# Reading a nanobody interface, swap by swap

The target is the UPF0251 protein SAMN05660652_02251, or possibly one domain of it. Its binding site spans helices, loops and a little strand, mixing hydrophobic and charged side chains.

Target sequence: MVRPLKCRQISCNPASRYFKPAGIPLRELDEVVLKLDEIEAMRLTDLEGLYQIDAAQQMGISRQTIGNILKSAHAKIADALLNGKALRINSEEQTY

Starting nanobody: QVQLQESGGGLVQAGSSLRLACAATGSFDFILQMGWYRQAPGKQRGMVAIITAGGNTNYADSVKGRFTISRDNAKNTVYLQMNSLKPEDTATYYCHAKILDIPGNRLTFSDYWGQGTQVTVSS

A model of the two together, with the target as the first chain:
Amino acid sequence: MVRPLKCRQISCNPASRYFKPAGIPLRELDEVVLKLDEIEAMRLTDLEGLYQIDAAQQMGISRQTIGNILKSAHAKIADALLNGKALRINSEEQTY
Amino acid sequence: QVQLQESGGGLVQAGSSLRLACAATGSFDFILQMGWYRQAPGKQRGMVAIITAGGNTNYADSVKGRFTISRDNAKNTVYLQMNSLKPEDTATYYCHAKILDIPGNRLTFSDYWGQGTQVTVSS
Repeated sequence: MVRPLKCRQISCNPASRYFKPAGIPLRELDEVVLKLDEIEAMRLTDLEGLYQIDAAQQMGISRQTIGNILKSAHAKIADALLNGKALRINSEEQTY
Repeated sequence: QVQLQESGGGLVQAGSSLRLACAATGSFDFILQMGWYRQAPGKQRGMVAIITAGGNTNYADSVKGRFTISRDNAKNTVYLQMNSLKPEDTATYYCHAKILDIPGNRLTFSDYWGQGTQVTVSS
């Protein structure tokens, strides 16, 4: 069966990705889910080094909003790393 | 590659409404953000409205309360409902998308722009 993939995040997104400890099956790991906004905020500030106000401007959100997103993202990363959990990129449809 | 196709622009009288649509087509894993920017002659391109994957929205001060951005994830389409249009809203409106692709296990971030659609508001 071949179905055209139109990048609908809920019904046909095959790009679900995990980052996990090596050598442990996924079924044995708790998961931490990273939202796409959390990934983008980390890319702009942590990877590319922008100040939060500049990253917020690029994302079209307030400085307070990006601060909250980064706080959540960093807590999730710390949780996964320190507690040996899998990080999953959100592959499910988001309702608005 | 991703293509953005805008539609819904046109010439309208002040006080009227228009609804812009922008459909993302092609091959991609995730849409991180979509939005609308506009550029009038002699001015720089400016943000009008943005919606993130998490559902956060942001608007330029000049359009708050009049414009509403929304998204249909099933169609990979973003909409801009423009109410109470003013001559000052006259511009070319561009769709923008930030895309995350994960070929293999590497994250790739890309920006795409539409060709633009003209909105002209007469008094």

Every structure and binding verdict here is computed, not measured. Numbering is sequential along each chain, not by an antibody scheme. All swaps are in the nanobody, and each is made on the baseline, the best design so far.

## 1. I102Y

Is I102Y, in CDR3, an upgrade over the starting baseline?

Result: No, it's a predicted downgrade. Ile102 packs against the target's Arg17 and hydrogen-bonds to it through the backbone. With tyrosine, no reliable pose emerges, perhaps because the ring is too bulky.

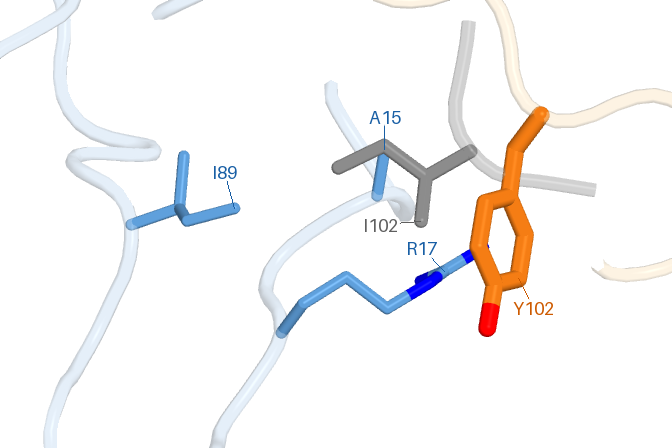
I102Y overlaid on the earlier pose near Ala15, Arg17 and Ile89, with the old side chain gray, the new orange and target residues blue. Only one of the repeated predictions is pictured each time, with dashes for its possible hydrogen bonds; the text follows the consensus of the predictions, so the two can differ.

## 2. G54W + L107F

Does G54W + L107F favour or disfavour binding?

Result: It favours predicted binding and becomes the baseline. In CDR2, Gly54's backbone hydrogen bond to target Asp37 gives way to a tryptophan lying against Leu36, Asp37, Glu40 and Met59, and hydrogen-bonding to Met59's backbone. In CDR3, Leu107 only grazes the target's Phe19 and Ile39, while phenylalanine engages both, plus Ile89. The pose shifts and sheds some contacts, but the added buried surface plausibly compensates.

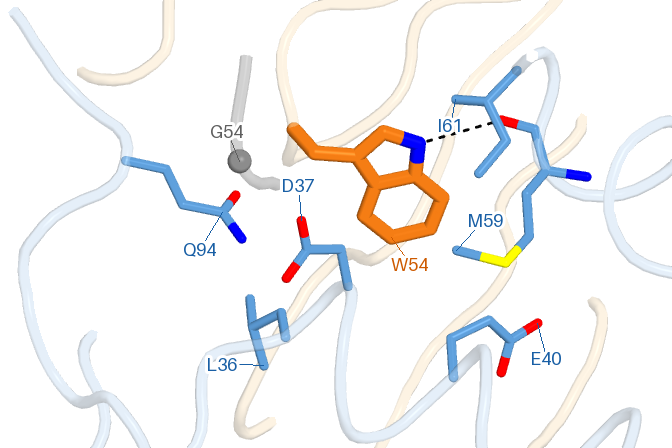
G54W beside target Leu36, Asp37, Glu40 and Met59.

## 3. N56V + F109W

Does N56V + F109W improve, impair or maintain binding?

Result: It likely improves it, and both swaps carry forward. In CDR2, Val56 keeps asparagine's contact with target Gly60 but loses Ile61. In CDR3, Trp109 gives up target Ile39, stays against Arg43 and hydrogen-bonds to Glu40, which phenylalanine's ring cannot do. Neither swap is tested alone.

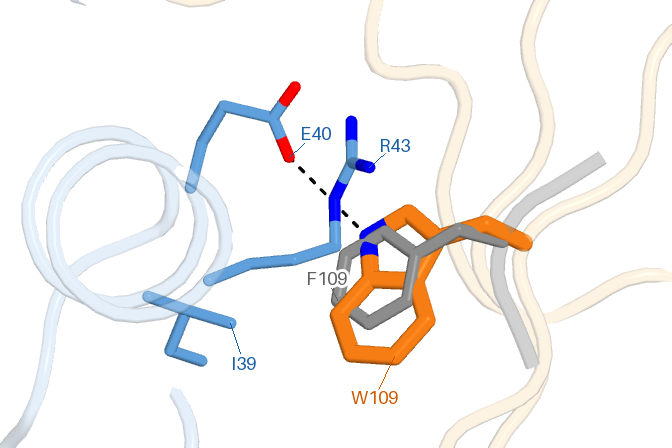
F109W beside target Ile39, Glu40 and Arg43.

## 4. F107I

Is F107I an upgrade over the baseline?

Result: No, it's a large predicted downgrade. Phe107 covers the target's Phe19, Ile39 and Ile89, and isoleucine leaves no dependable pose. Hydrophobicity alone seems insufficient: the ring's reach and shape probably matter.

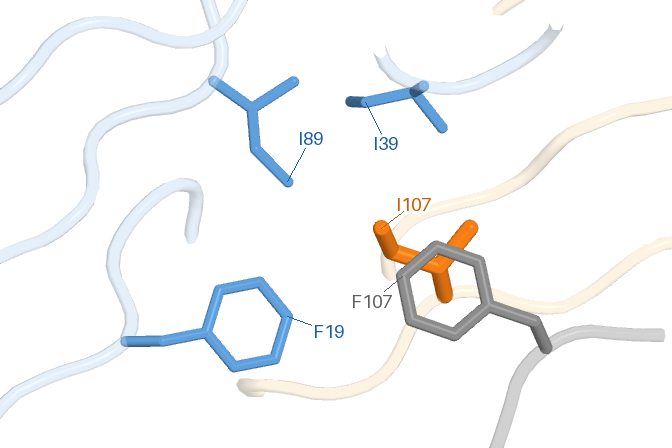
F107I beside target Phe19, Ile39 and Ile89.

## 5. L32H + A53S + V56L + P103D

Is binding favoured by L32H + A53S + V56L + P103D?

Result: It is strongly disfavoured in the prediction. In the baseline, CDR1's Leu32 meets target Leu36, Ala53 brushes Leu36 and Gln94, Val56 meets Gly60, and Pro103 has no lasting contact. The variant finds no convincing pose. Added polarity near Leu36 may hurt, but the swaps cannot be separated.

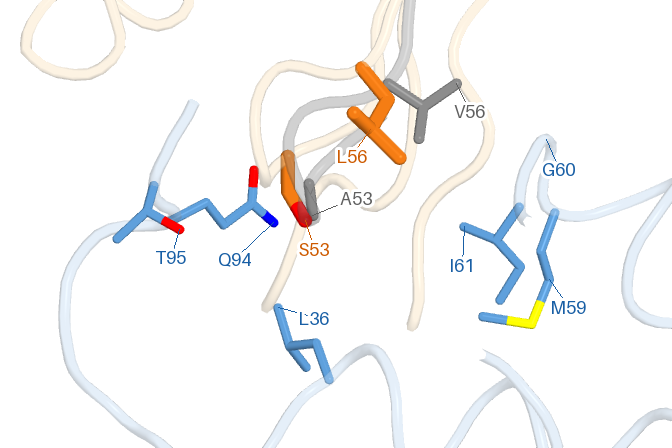
V56L and A53S overlaid on the earlier pose near target Leu36, Gly60 and Gln94.

## 6. D29N + I31N

Would D29N + I31N, in CDR1, improve, impair or maintain binding?

Result: It likely impairs it severely. Asp29 forms a salt bridge with target Arg17, while Ile31 makes no consistent contact. Neutral asparagine cannot keep that charge pairing, which may explain why the pose becomes uncertain, though Ile31 could also support the loop.

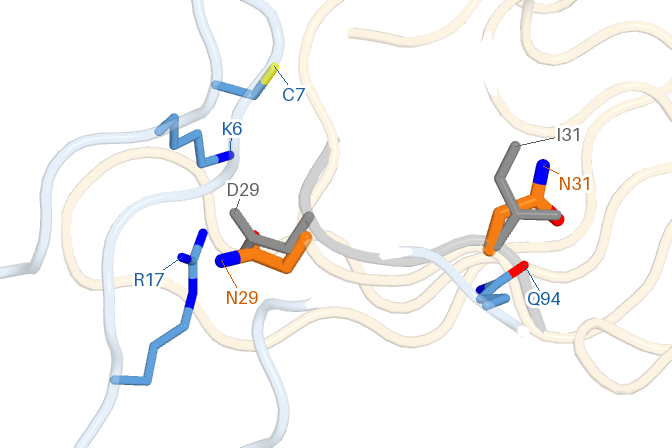
D29N and I31N overlaid on the earlier pose near target Lys6, Cys7 and Arg17.

## 7. W54G

Is W54G an upgrade?

Result: No, it's a steep predicted downgrade. Glycine removes the ring resting on the target's Asp37, Glu40 and Met59, along with its hydrogen bond, and no trustworthy pose remains. The starting nanobody docks with glycine here, so the baseline appears to have come to depend on Trp54.

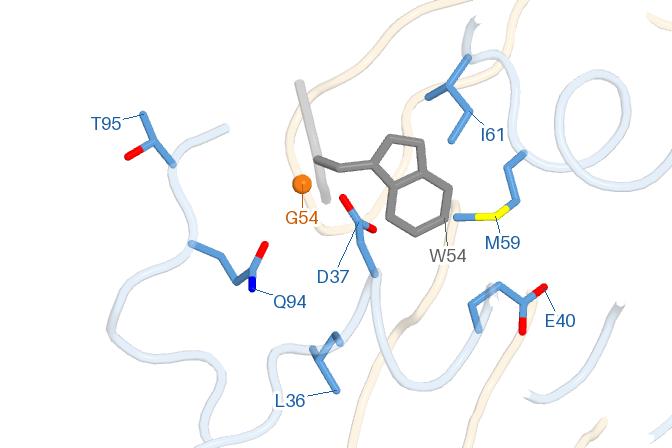
W54G beside target Asp37, Glu40 and Met59.

## 8. I50F

Does I50F, in CDR2, favour or disfavour binding?

Result: It favours modelled binding and joins the baseline. Ile50 has no persistent contact in the preceding baseline, whereas phenylalanine reaches the target's Met59 and Gly60 as the pose shifts. The longer, flat side chain probably closes a gap.

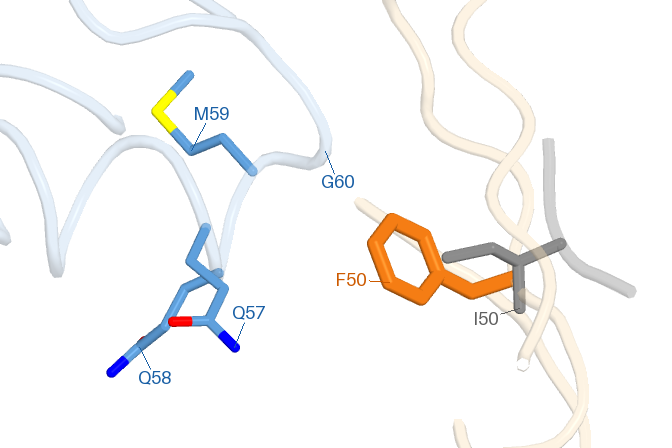
I50F beside target Met59 and Gly60.

## 9. F50Y + N58D

Does F50Y + N58D improve, impair or maintain binding?

Result: It likely impairs it. Tyr50 loses target Met59 and only skims Gln57, Gln58 and Gly60. Nearby in CDR2, Asp58 loses asparagine's faint touch on target Gly60. Either the added hydroxyl or the new charge could be responsible.

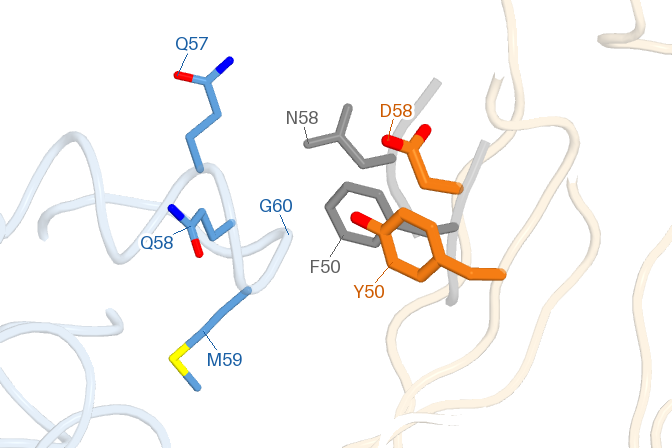
F50Y and N58D near target Gln57, Gln58, Met59 and Gly60.

## 10. N58Y + L100I

Is N58Y + L100I an upgrade over the baseline?

Result: No, it's a major predicted downgrade. Tyr58 finds no stable contact, and CDR3's Ile100 grazes target Leu36 and Ile39 just as leucine does. The harm seems indirect: the pose moves, Phe50 loses its packing and Lys98 loses its salt bridge to target Glu40, although Leu32 gains contact there.

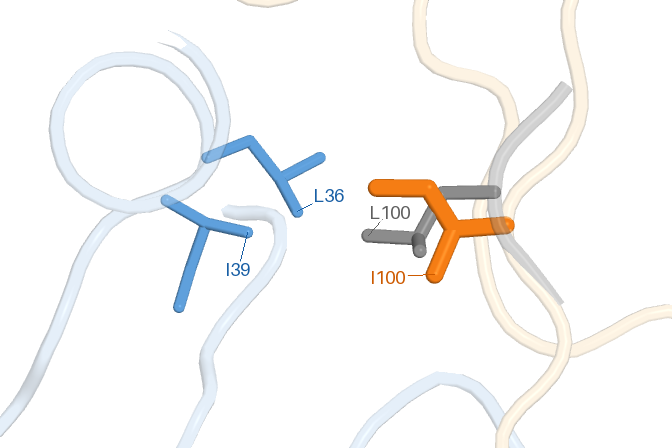
L100I beside target Leu36 and Ile39.

## 11. L32V + I102M

Does L32V + I102M favour or disfavour binding?

Result: It strongly disfavours computed binding. The shorter Val32 loses target Leu36 and merely brushes Glu40. Met102 still lies against target Arg17 and Ile89 but lacks the backbone hydrogen bond, and Phe50 slips off Met59. These losses may add up.

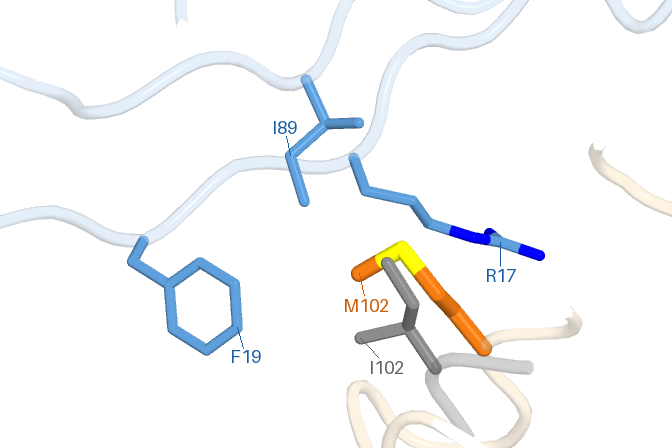
I102M beside target Arg17, Phe19 and Ile89.

## 12. W54G + P103R

Would W54G + P103R improve, impair or maintain binding?

Result: It likely impairs it greatly, leaving no credible pose. Trp54's packing and hydrogen bond disappear again, while Pro103 has no regular contact to lose. W54G is damaging alone in design 7, so this says little about arginine.

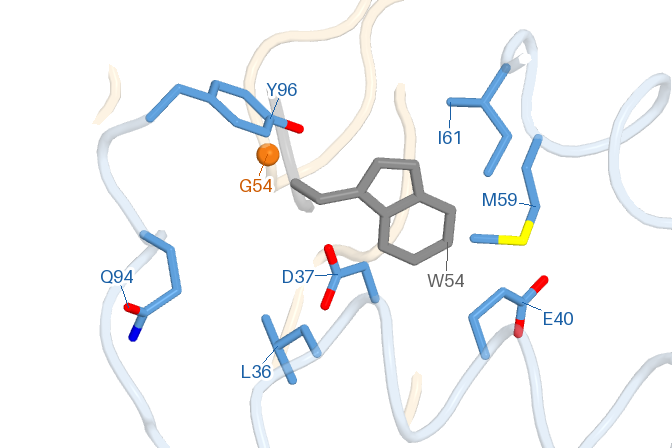
W54G beside target Leu36, Asp37, Glu40 and Met59.

## 13. F50W + L100Y + N105D + F107W

Is F50W + L100Y + N105D + F107W an upgrade?

Result: No, it's a large predicted downgrade, with no settled pose. Both phenylalanines already pack against the target, Leu100 lightly touches it, and CDR3's Asn105 meets target Phe19 and hydrogen-bonds to Tyr18's backbone. Three larger side chains and a new charge may be more than the interface can accommodate.

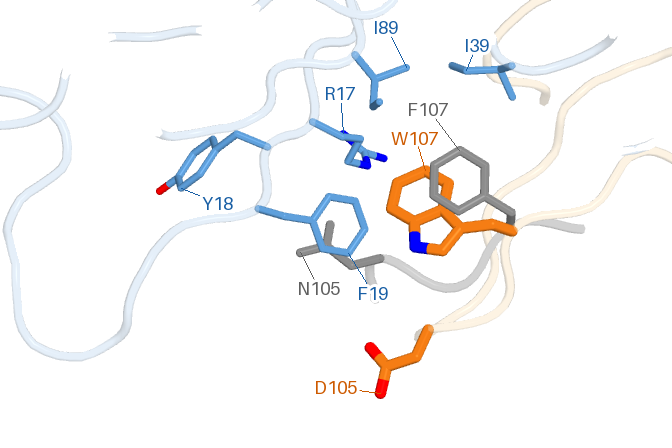
F107W and N105D overlaid on the earlier pose near target Tyr18, Phe19, Ile39 and Ile89.

## 14. F50N + V56E

Is binding favoured by F50N + V56E?

Result: It is disfavoured in the model. Small, polar Asn50 loses the target's Met59 and Gly60, and Glu56 trades Gly60 for Ile61. The pose shifts, breaking Asn105's hydrogen bond. The missing ring is a plausible cause, though not an isolated one.

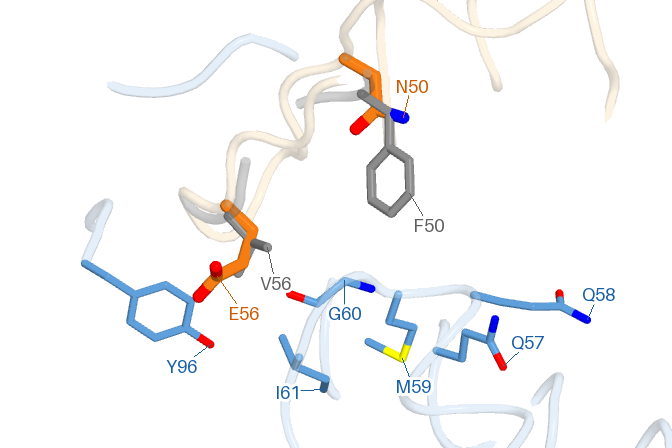
V56E and F50N near target Met59, Gly60 and Ile61.

## 15. Q33I + V56N + K98L + N105G

Does Q33I + V56N + K98L + N105G improve, impair or maintain binding?

Result: It likely improves it, and all four swaps are kept. CDR1's Ile33, like glutamine, only grazes target Gln58, and restored Asn56 regains Ile61. In CDR3, Leu98 gives up the salt bridge to target Glu40 but removes a positive charge near Arg43. Gly105 loses asparagine's hydrogen bond and most of its packing. Relieved repulsion may help, but the contacts do not fully explain the gain.

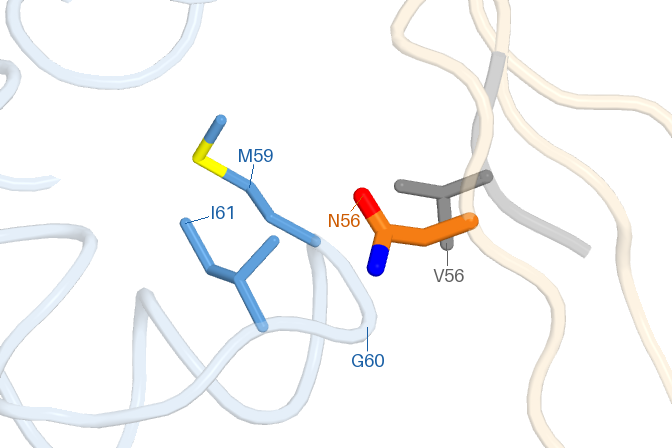
V56N beside target Met59, Gly60 and Ile61.

## 16. I102Y + G104I

Is I102Y + G104I an upgrade over the baseline?

Result: No, it's a severe predicted downgrade. Ile102 holds the target's Arg17 and Ile89, and Gly104 just touches Arg17. Enlarging both leaves no clear pose, echoing design 1 and suggesting limited room at this loop.

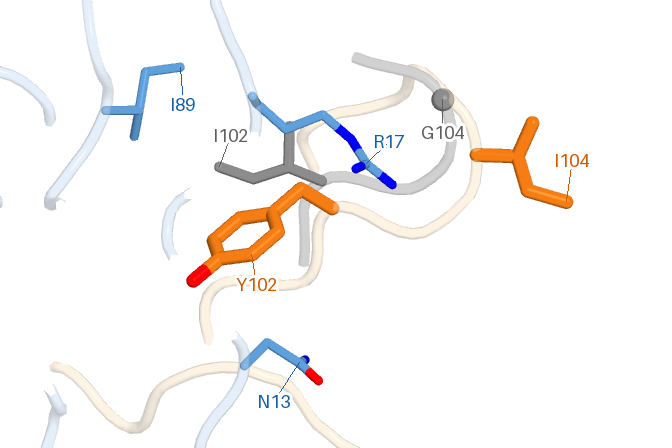
I102Y and G104I overlaid on the earlier pose near target Asn13, Arg17 and Ile89.

## What the target wants

Design 15 is the overall best, carrying Q33I + I50F + G54W + K98L + N105G + L107F + F109W. Its predicted binding is far better than the start's, with moderate confidence in the interface.

Final nanobody: QVQLQESGGGLVQAGSSLRLACAATGSFDFILIMGWYRQAPGKQRGMVAFITAWGNTNYADSVKGRFTISRDNAKNTVYLQMNSLKPEDTATYYCHALILDIPGGRFTWSDYWGQGTQVTVSS

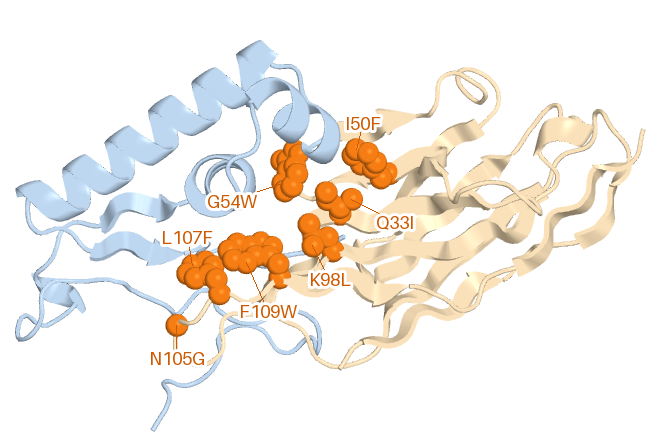
The final complex, with the target pale blue, the nanobody pale orange and side chains changed from the start as orange spheres.

The predictions favour well-fitted aromatic side chains: Trp54 across the target's Leu36, Asp37, Glu40 and Met59, Phe50 against Met59 and Gly60, and Phe107 over Phe19, Ile39 and Ile89. Each has support from a single swap. Trp109, which can both pack against target Arg43 and hydrogen-bond to Glu40, is supported only in combination.

Around these, the predictions favour keeping Ile102 against target Arg17 and, less certainly, Leu32 against Leu36 and a negative charge at position 29. The best design also has Asn56 and a neutral position 98, so a salt bridge beside a like charge appears dispensable.

They argue against glycine at 54, isoleucine at 107 and tyrosine at 102, and more tentatively against polar groups at 50 or enlarging several interface residues at once.